User: How can a nanobody grip a largely helical surface where greasy leucines lie among polar and charged side chains? The target is an ArsR family transcriptional regulator.

Target: MLQTGDQTLPDDMRKAAQAAADVLRGLANDDRLLLMCQLTRGEACVAQLEERLGIHQPTLSQQLGVMRRLNLVATRREGKQIFYRIEDERVLSLLNTLYTLYCPQAEDE

Starting nanobody: QLQLVESGGGLVQAGGSMRLSCAASRNFYDIITGWHRQAPGKQRELVAKIFLGKTSYADSVKGRFTISRDNTKNTVYLQMNSLKVEDTAVYYCAAYRRLLELSYWGQGTQVTVSS

Here is the predicted structure of the unmutated complex.
């Protein structure tokens, strides 16, 4: 008797699609892409991100919140400061790929 | 922590062929990989690179050299045909993660083309 459909395979594919879509949703914003690119160079606190990118409150906090909810970044507390960092190698790979594809004059010898 | 190990170099007569291999210690899908060479007394130069199947070559090797990647073996190859004495050099495998400003280099393999 042939079994029609495999609930495990469709469910695994749906979960993978949702996880990938969450990452893409998180990266689909100019300010968030800039914030994520800055974080590829190391962790940073809110004040450093604001200074380096010129993204001010309340926009900065809103964007960092989206990034955190979509698991693009992790945080740690140091005193009264919160530091953001990228832990997911898949996210780093996606960011590096986008940079390599879209940065003009990036062809090296 | 990406390590690159070249192999396949040696002595070959002009007009001959040789294939270099570069084994990577892990798979990085987002990485540009390629080959450079340095002849005695000259600056290191890019020979070929590959990223997501897109290739580019130095003018001096176009039509003679082919770069390819086998993702199942984490290995990049340089097929060198119609070799010339001018191709004599130490060949280095290199890999780049541009946004992260990281580059990785192998130790090099000598290719000597005799006339």
């Amino acid at each position: 008797m042939l079994q029609t459909g495999d609930q495990t395979l469709p469910d695994d594919m749906r979960k993978a699609a949702q996880a990938a879509a969450d990452v893409l949703r998180g990266l689909a914003n100019d300010d968030r892409l800039l914030l994520m690119c800055q974080l590829t160079r190391g962790e940073a606190c809110v004040a450093q991100l604001e200074e380096r990118l010129g993204i001010h409150q309340p926009t900065l906090s809103q964007q960092l919140g989206v990034m955190r909810r979509l698991n693009l970044v992790a945080t740690r507390r140091e005193g009264k400061q919160i530091f953001y960092r990228i832990e997911d190698e898949r996210v780093l790979s996606l960011l590096n790929t986008l940079y390599t594809l879209y940065c003009p004059q990036a062809e090296d010898e | 922590q990406l390590q690159l190990v070249e192999s396949g170099g040696g002595l070959v007569q002009a007009g001959g062929s040789m294939r270099l291999s570069c084994a990577a210690s892990r798979n990085f899908y987002d990485i540009i990989t390629g080959w450079h060479r340095q002849a005695p007394g000259k600056q290191r130069e890019l020979v070929a690179k590959i990223f997501l199947g897109k290739t580019s070559y130095a003018d001096s090797v176009k039509g003679r050299f082919t770069i390819s990647r086998d993702n199942t073996k984490n290995t990049v190859y340089l097929q060198m045909n119609s070799l010339k004495v001018e191709d004599t050099a130490v060949y280095y495998c290199a890999a780049y993660r541009r946004l992260l400003e990281l580059s990785y280099w192998g130790q090099g393999t000598q290719v000597t083309v005799s006339s």

Advisor: It has to cover the nonpolar groups while leaving the polar ones with partners. All structures and changes in binding here are predictions rather than measurements. Numbering runs sequentially along each chain, not by an antibody scheme, and each step mutates the best design so far, called the template.

User: What does Ile31→Tyr + Arg97→Tyr do in the binder?

Advisor: It is expected to enhance affinity and becomes the template. In the CDR3 loop, Arg97 forms a salt bridge with target Glu89, whereas Tyr97 lies against target Leu92 and Asn96 and hydrogen-bonds to the Leu92 backbone. The ring may suit this helix face, though the mutations share the credit. Position 31, in CDR1, has no lasting contact either way, and binder Leu99 loses touch with target Cys37.

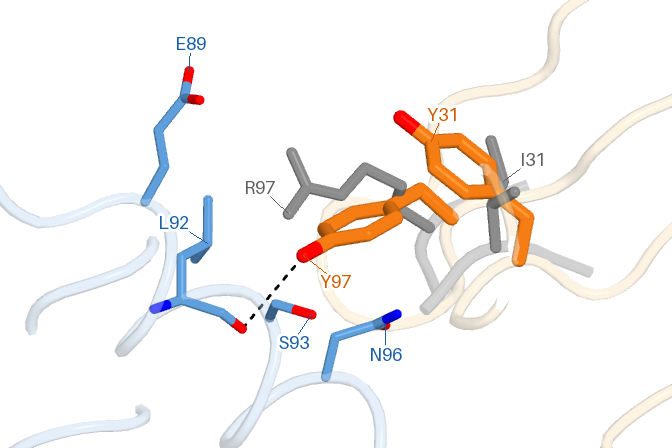
Arg97→Tyr + Ile31→Tyr, with old side chains gray, new ones orange, and target Glu89, Leu92, Ser93 and Asn96 blue. Here and below, any dashes link polar atoms that lie close in one sampled model; the text goes by what most predictions agree on, which may be fewer bonds.

User: What about Tyr29→Arg + Tyr97→Val?

Advisor: That scores far below the template. Binder Tyr29 only grazes target Ser93, while valine is probably too short to replace Tyr97 against the helix. The variant cannot be placed reliably, so its contacts are unknown.

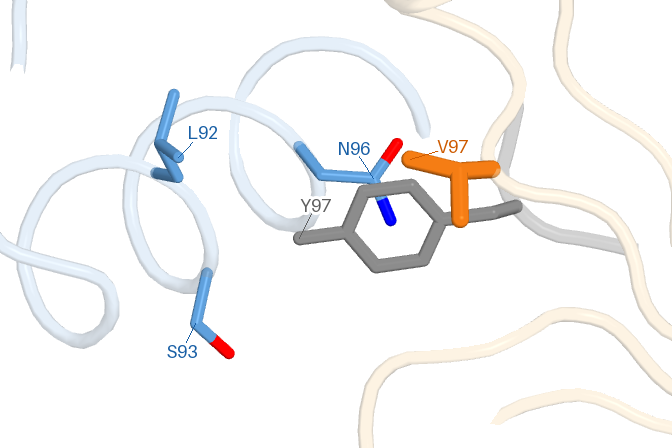
Tyr97→Val beside target Leu92, Ser93 and Asn96.

User: And Asp30→Lys + Tyr97→Val?

Advisor: Affinity is expected to fall sharply. In the template, CDR1's Asp30 hydrogen-bonds to target Ser93 and, through its backbone, to Asn96. Lysine reverses its charge, but with the ring at 97 also gone and the pose uncertain, the effects cannot be separated.

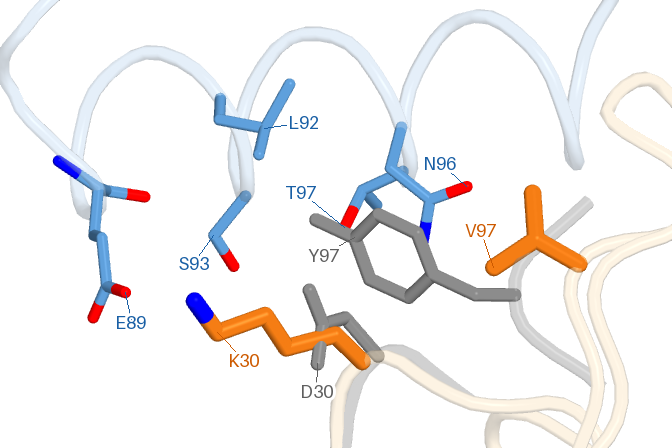
Asp30→Lys + Tyr97→Val laid onto the template's pose, near target Leu92, Ser93 and Asn96.

User: How does Phe51→Gln + Tyr97→Leu fare?

Advisor: It scores far below the template, with no dependable pose. Phe51, in CDR2, rests on target Thr100 and Leu101. Glutamine is more polar, and leucine at 97 lacks tyrosine's flat face and hydroxyl, so two packing sites may suffer.

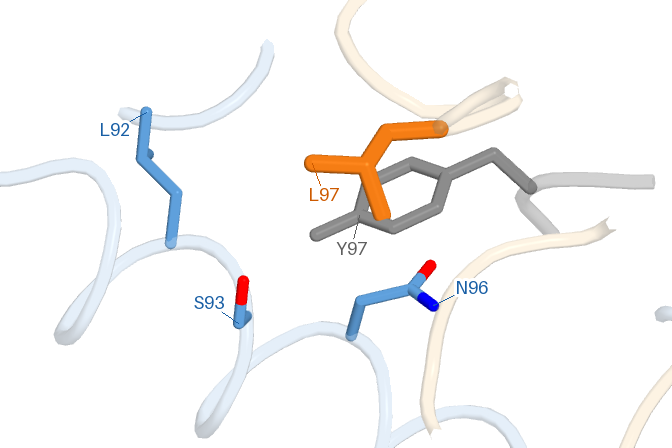
Tyr97→Leu with target Leu92, Ser93 and Asn96.

User: What follows from Tyr97→Asn + Glu101→Gln?

Advisor: This step is expected to reduce affinity. Binder Glu101 has no stable target partner, which makes the lost tyrosine packing the likelier cause, although the new arrangement is unresolved.

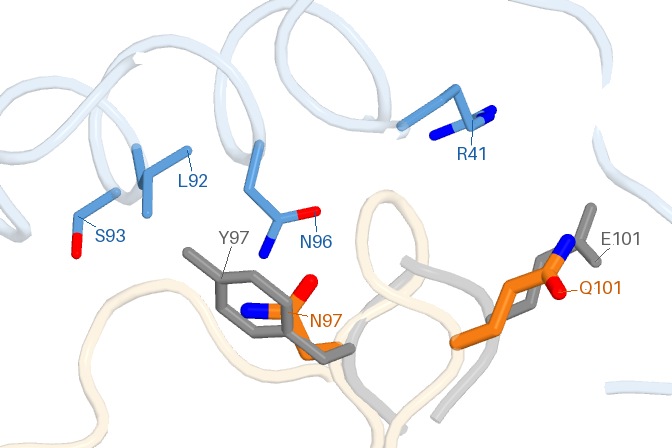
Tyr97→Asn + Glu101→Gln with target Arg41, Leu92 and Asn96.

User: And Asp30→Arg + Phe51→Leu?

Advisor: A large loss of affinity is predicted. Arginine puts a long cation where a short acid bonds to target Ser93, and leucine offers target Thr100 and Leu101 less surface than phenylalanine. Either could matter, but no trustworthy pose emerges.

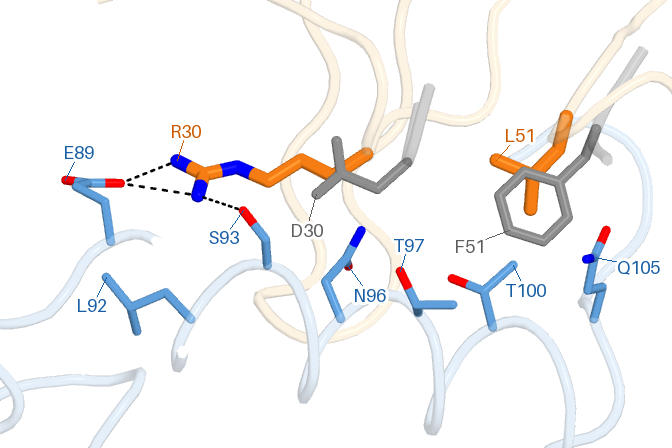
Asp30→Arg + Phe51→Leu near target Ser93, Asn96 and Thr100.

User: What about Asp30→Glu + Leu100→Ile?

Advisor: The pair scores far below the template and leaves the binding geometry uncertain. Glutamate lengthens the acid facing target Ser93, while isoleucine moves the branch of a CDR3 side chain touching target Thr40. Charge and hydrophobicity are preserved, so shape probably matters at one site or both.

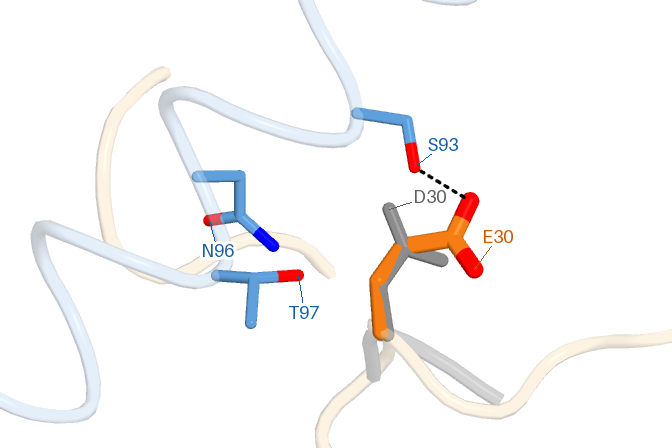
Asp30→Glu beside target Ser93, Asn96 and Thr97.

User: How about Ile32→Val + Leu52→Ser?

Advisor: These mutations are expected to reduce affinity greatly. Binder Ile32 leans on target Thr100, and binder Leu52 on target Leu101. Shrinking both plausibly removes nonpolar cover from the helix, though the variant's own contacts cannot be read.

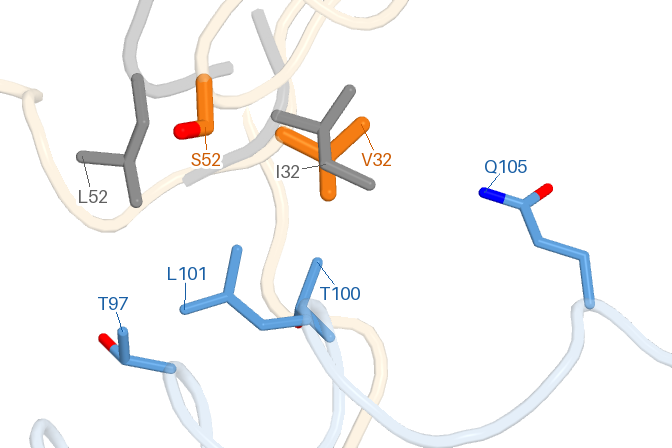
Ile32→Val + Leu52→Ser near target Thr97, Thr100 and Leu101.

User: What does Tyr29→Glu + Arg98→His do?

Advisor: It scores below the template. CDR3's Arg98 stretches along the end of the target helix, hydrogen-bonding to the backbone of Thr100, Cys103 and Pro104. Histidine still touches target Tyr99, Thr100 and Gln105 but makes none of those bonds, perhaps for lack of reach. Binder Glu29 finds no lasting partner, Phe51 loses target Leu101, and Tyr97 no longer packs against target Leu92.

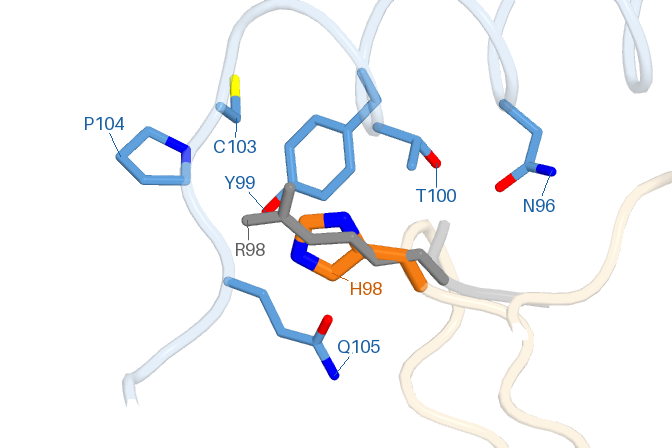
Arg98→His among target Tyr99, Thr100, Cys103, Pro104 and Gln105.

User: And Tyr97→Gln + Leu99→Trp?

Advisor: Predicted affinity drops steeply. Binder Leu99 nestles among target Thr40, Leu95, Asn96 and Tyr99. Tryptophan may be too bulky there, and glutamine removes the ring at 97, but the pose is too doubtful to confirm either explanation.

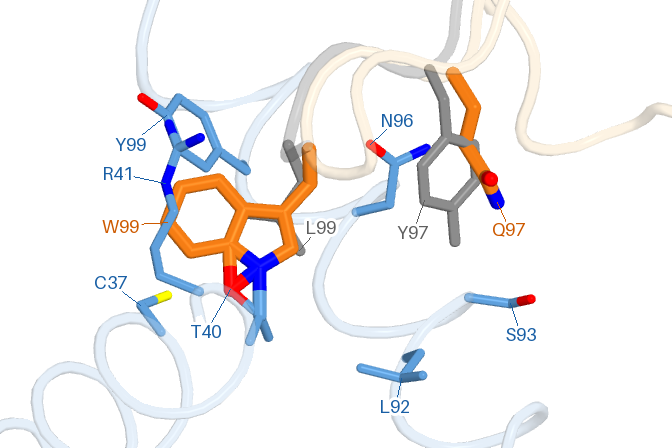
Tyr97→Gln + Leu99→Trp with target Thr40, Leu92, Asn96 and Tyr99.

User: What about Tyr97→Trp + Leu99→Ile?

Advisor: It scores about level with the template, which is retained. Trp97 still covers target Leu92 and Asn96, without tyrosine's hydrogen bond. Ile99 keeps the backbone bonds to target Arg41 and Asn96 and most of the packing, losing Thr40, while binder Asp30 stops packing against target Ser93. Another aromatic and another branched aliphatic thus seem tolerable together.

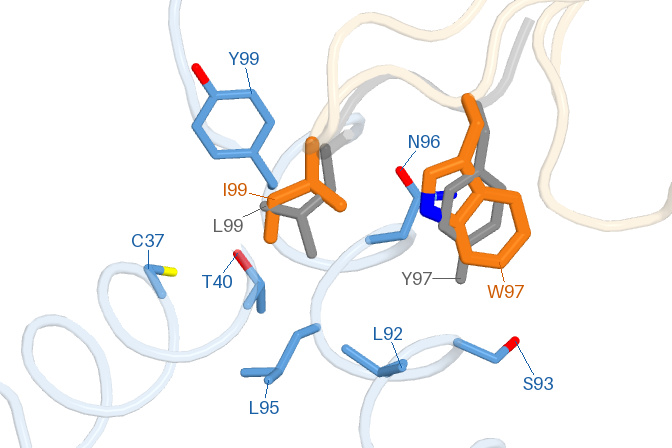
Tyr97→Trp + Leu99→Ile with target Leu92, Leu95, Asn96 and Tyr99.

User: How does Thr33→Ser + Tyr97→Asp fare?

Advisor: It is expected to reduce affinity greatly, and no pose is convincing. Binder Thr33 has no persistent target contact, so the likelier cost is trading a ring for a small charged group beside target Leu92.

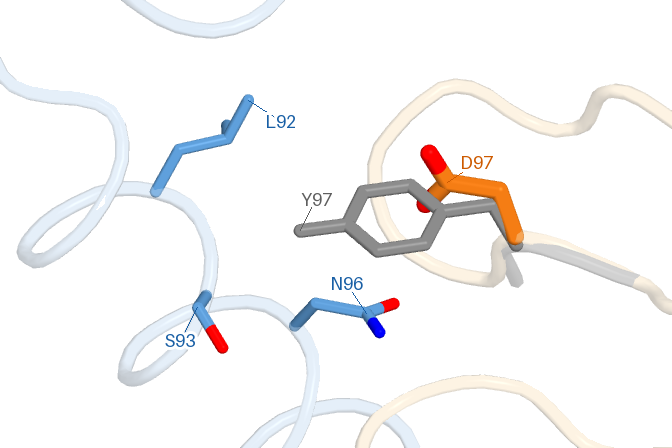
Tyr97→Asp laid onto the template's pose, beside target Leu92, Ser93 and Asn96.

User: And Tyr29→Thr + Tyr31→Ile?

Advisor: This scores far below the template. Binder Tyr29 merely brushes target Ser93, Tyr31 has no regular partner, and the variant's placement is uncertain, so contacts do not explain the loss. One or both tyrosines might help shape CDR1.

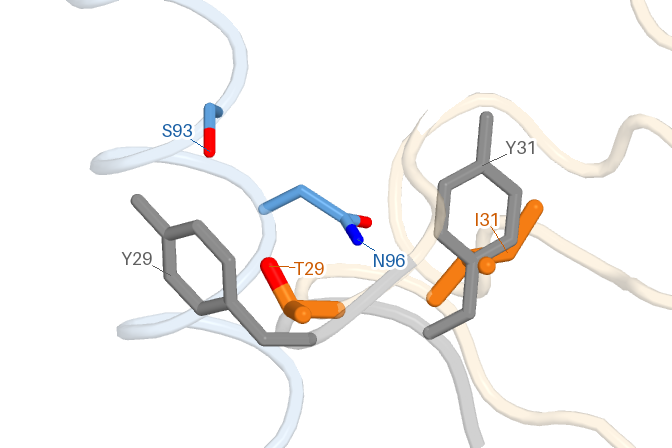
Tyr29→Thr + Tyr31→Ile with target Ser93 and Asn96.

User: What comes of Asp30→Pro + Glu101→Gly?

Advisor: Much weaker binding is predicted, without a reliable pose. Proline cannot reproduce aspartate's side-chain bond to target Ser93 and constrains the backbone near target Asn96. Glycine may also loosen CDR3.

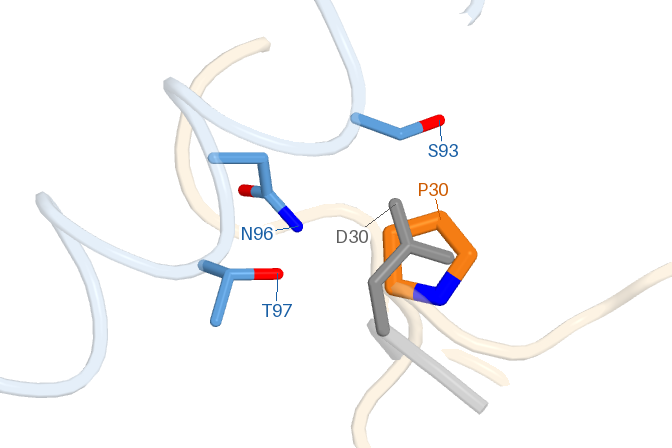
Asp30→Pro beside target Ser93, Asn96 and Thr97.

User: What about Leu52→Ile + Leu99→Ile?

Advisor: It scores far above the template and replaces it. Ile52 gives up target Leu101 and just grazes Thr97, while Ile99 keeps leucine's partners. Binder Leu100 gains packing against target Leu92, and Asp30 loses its packing against target Ser93. Shifted branching may seat the loops better, but the contacts hardly explain so large a gain, and neither mutation is tested alone.

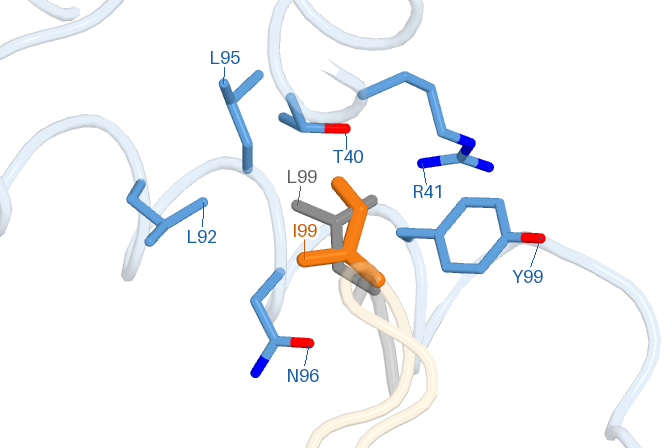
Leu99→Ile among target Thr40, Leu95, Asn96 and Tyr99.

User: And Tyr97→Asp + Ile99→Leu?

Advisor: That is expected to reduce affinity sharply. It removes the ring from target Leu92 and Asn96 and undoes half of the previous step. The new contacts are unclear, but earlier templates accommodate Leu99, making aspartate the stronger suspect.

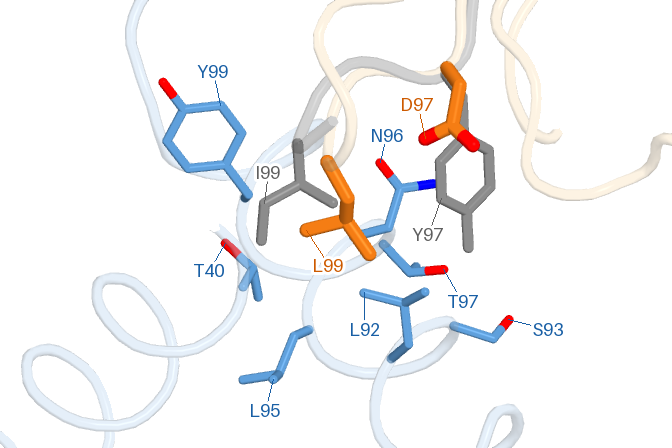
Tyr97→Asp + Ile99→Leu laid onto the template's pose, near target Leu92, Leu95 and Asn96.

User: What does Glu101→Arg + Leu102→Glu do?

Advisor: It is expected to enhance affinity and is carried forward. Neither original CDR3 residue holds a steady target contact, nor does Glu102, and Arg101 sits near target Arg41, a normally unfavorable pairing of like charges. The benefit may be indirect: target Glu109 gains a hydrogen bond from binder Tyr96, plus packing and a salt bridge from binder Arg98, which releases its bond to the target Thr100 backbone.

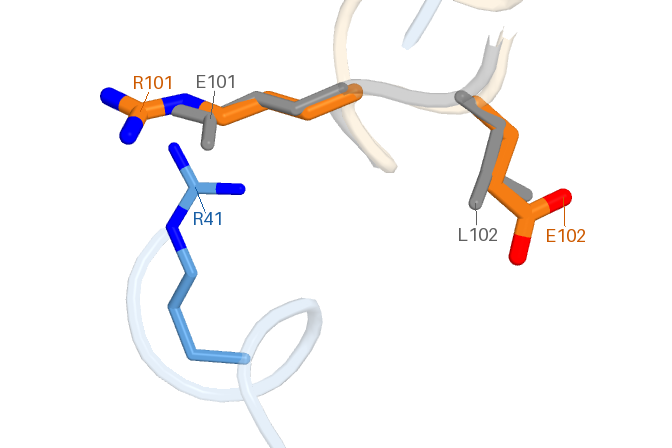
Glu101→Arg + Leu102→Glu with target Arg41.

User: Which design comes out best overall?

Advisor: The one carrying Ile31→Tyr + Leu52→Ile + Arg97→Tyr + Leu99→Ile + Glu101→Arg + Leu102→Glu. It scores far above the start, and its interface is predicted with confidence.

Final nanobody: QLQLVESGGGLVQAGGSMRLSCAASRNFYDYITGWHRQAPGKQRELVAKIFIGKTSYADSVKGRFTISRDNTKNTVYLQMNSLKVEDTAVYYCAAYYRILRESYWGQGTQVTVSS

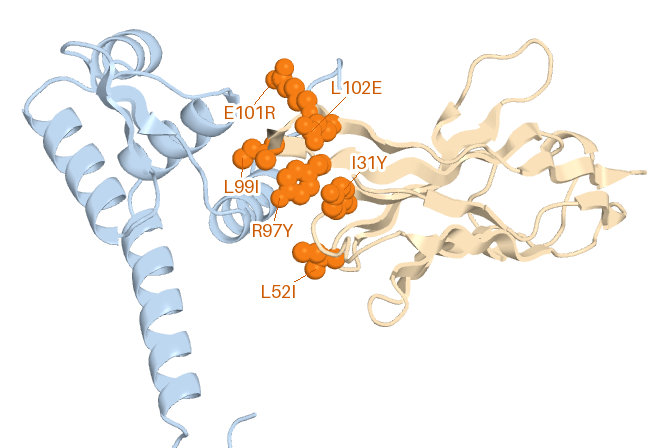
The final complex, with the target pale blue, the binder pale orange and side chains that differ from the start as orange spheres.

User: So what does this target want from a binder?

Advisor: The predictions favor an interface centered on CDR3. That means an aromatic at 97 over target Leu92 and Asn96, and arginine at 98 reaching the backbone at the helix end and target Glu109. At 99 they favor a branched aliphatic among target Thr40, Leu95 and Tyr99, with binder Leu100 alongside.

Around this core, they favor a short acid at 30 bonding to target Ser93, and nonpolar Ile32 and Phe51 over target Thr100. The best design also has tyrosines at 29 and 31, Ile52, Arg101 and Glu102, whose individual contributions are unclear.

They disfavor variants with smaller, nonaromatic residues at 97, histidine at 98, tryptophan at 99, a replaced Asp30, or trimmed side chains at 32, 51 and 52. Because every step pairs two mutations, each single-position preference remains an inference.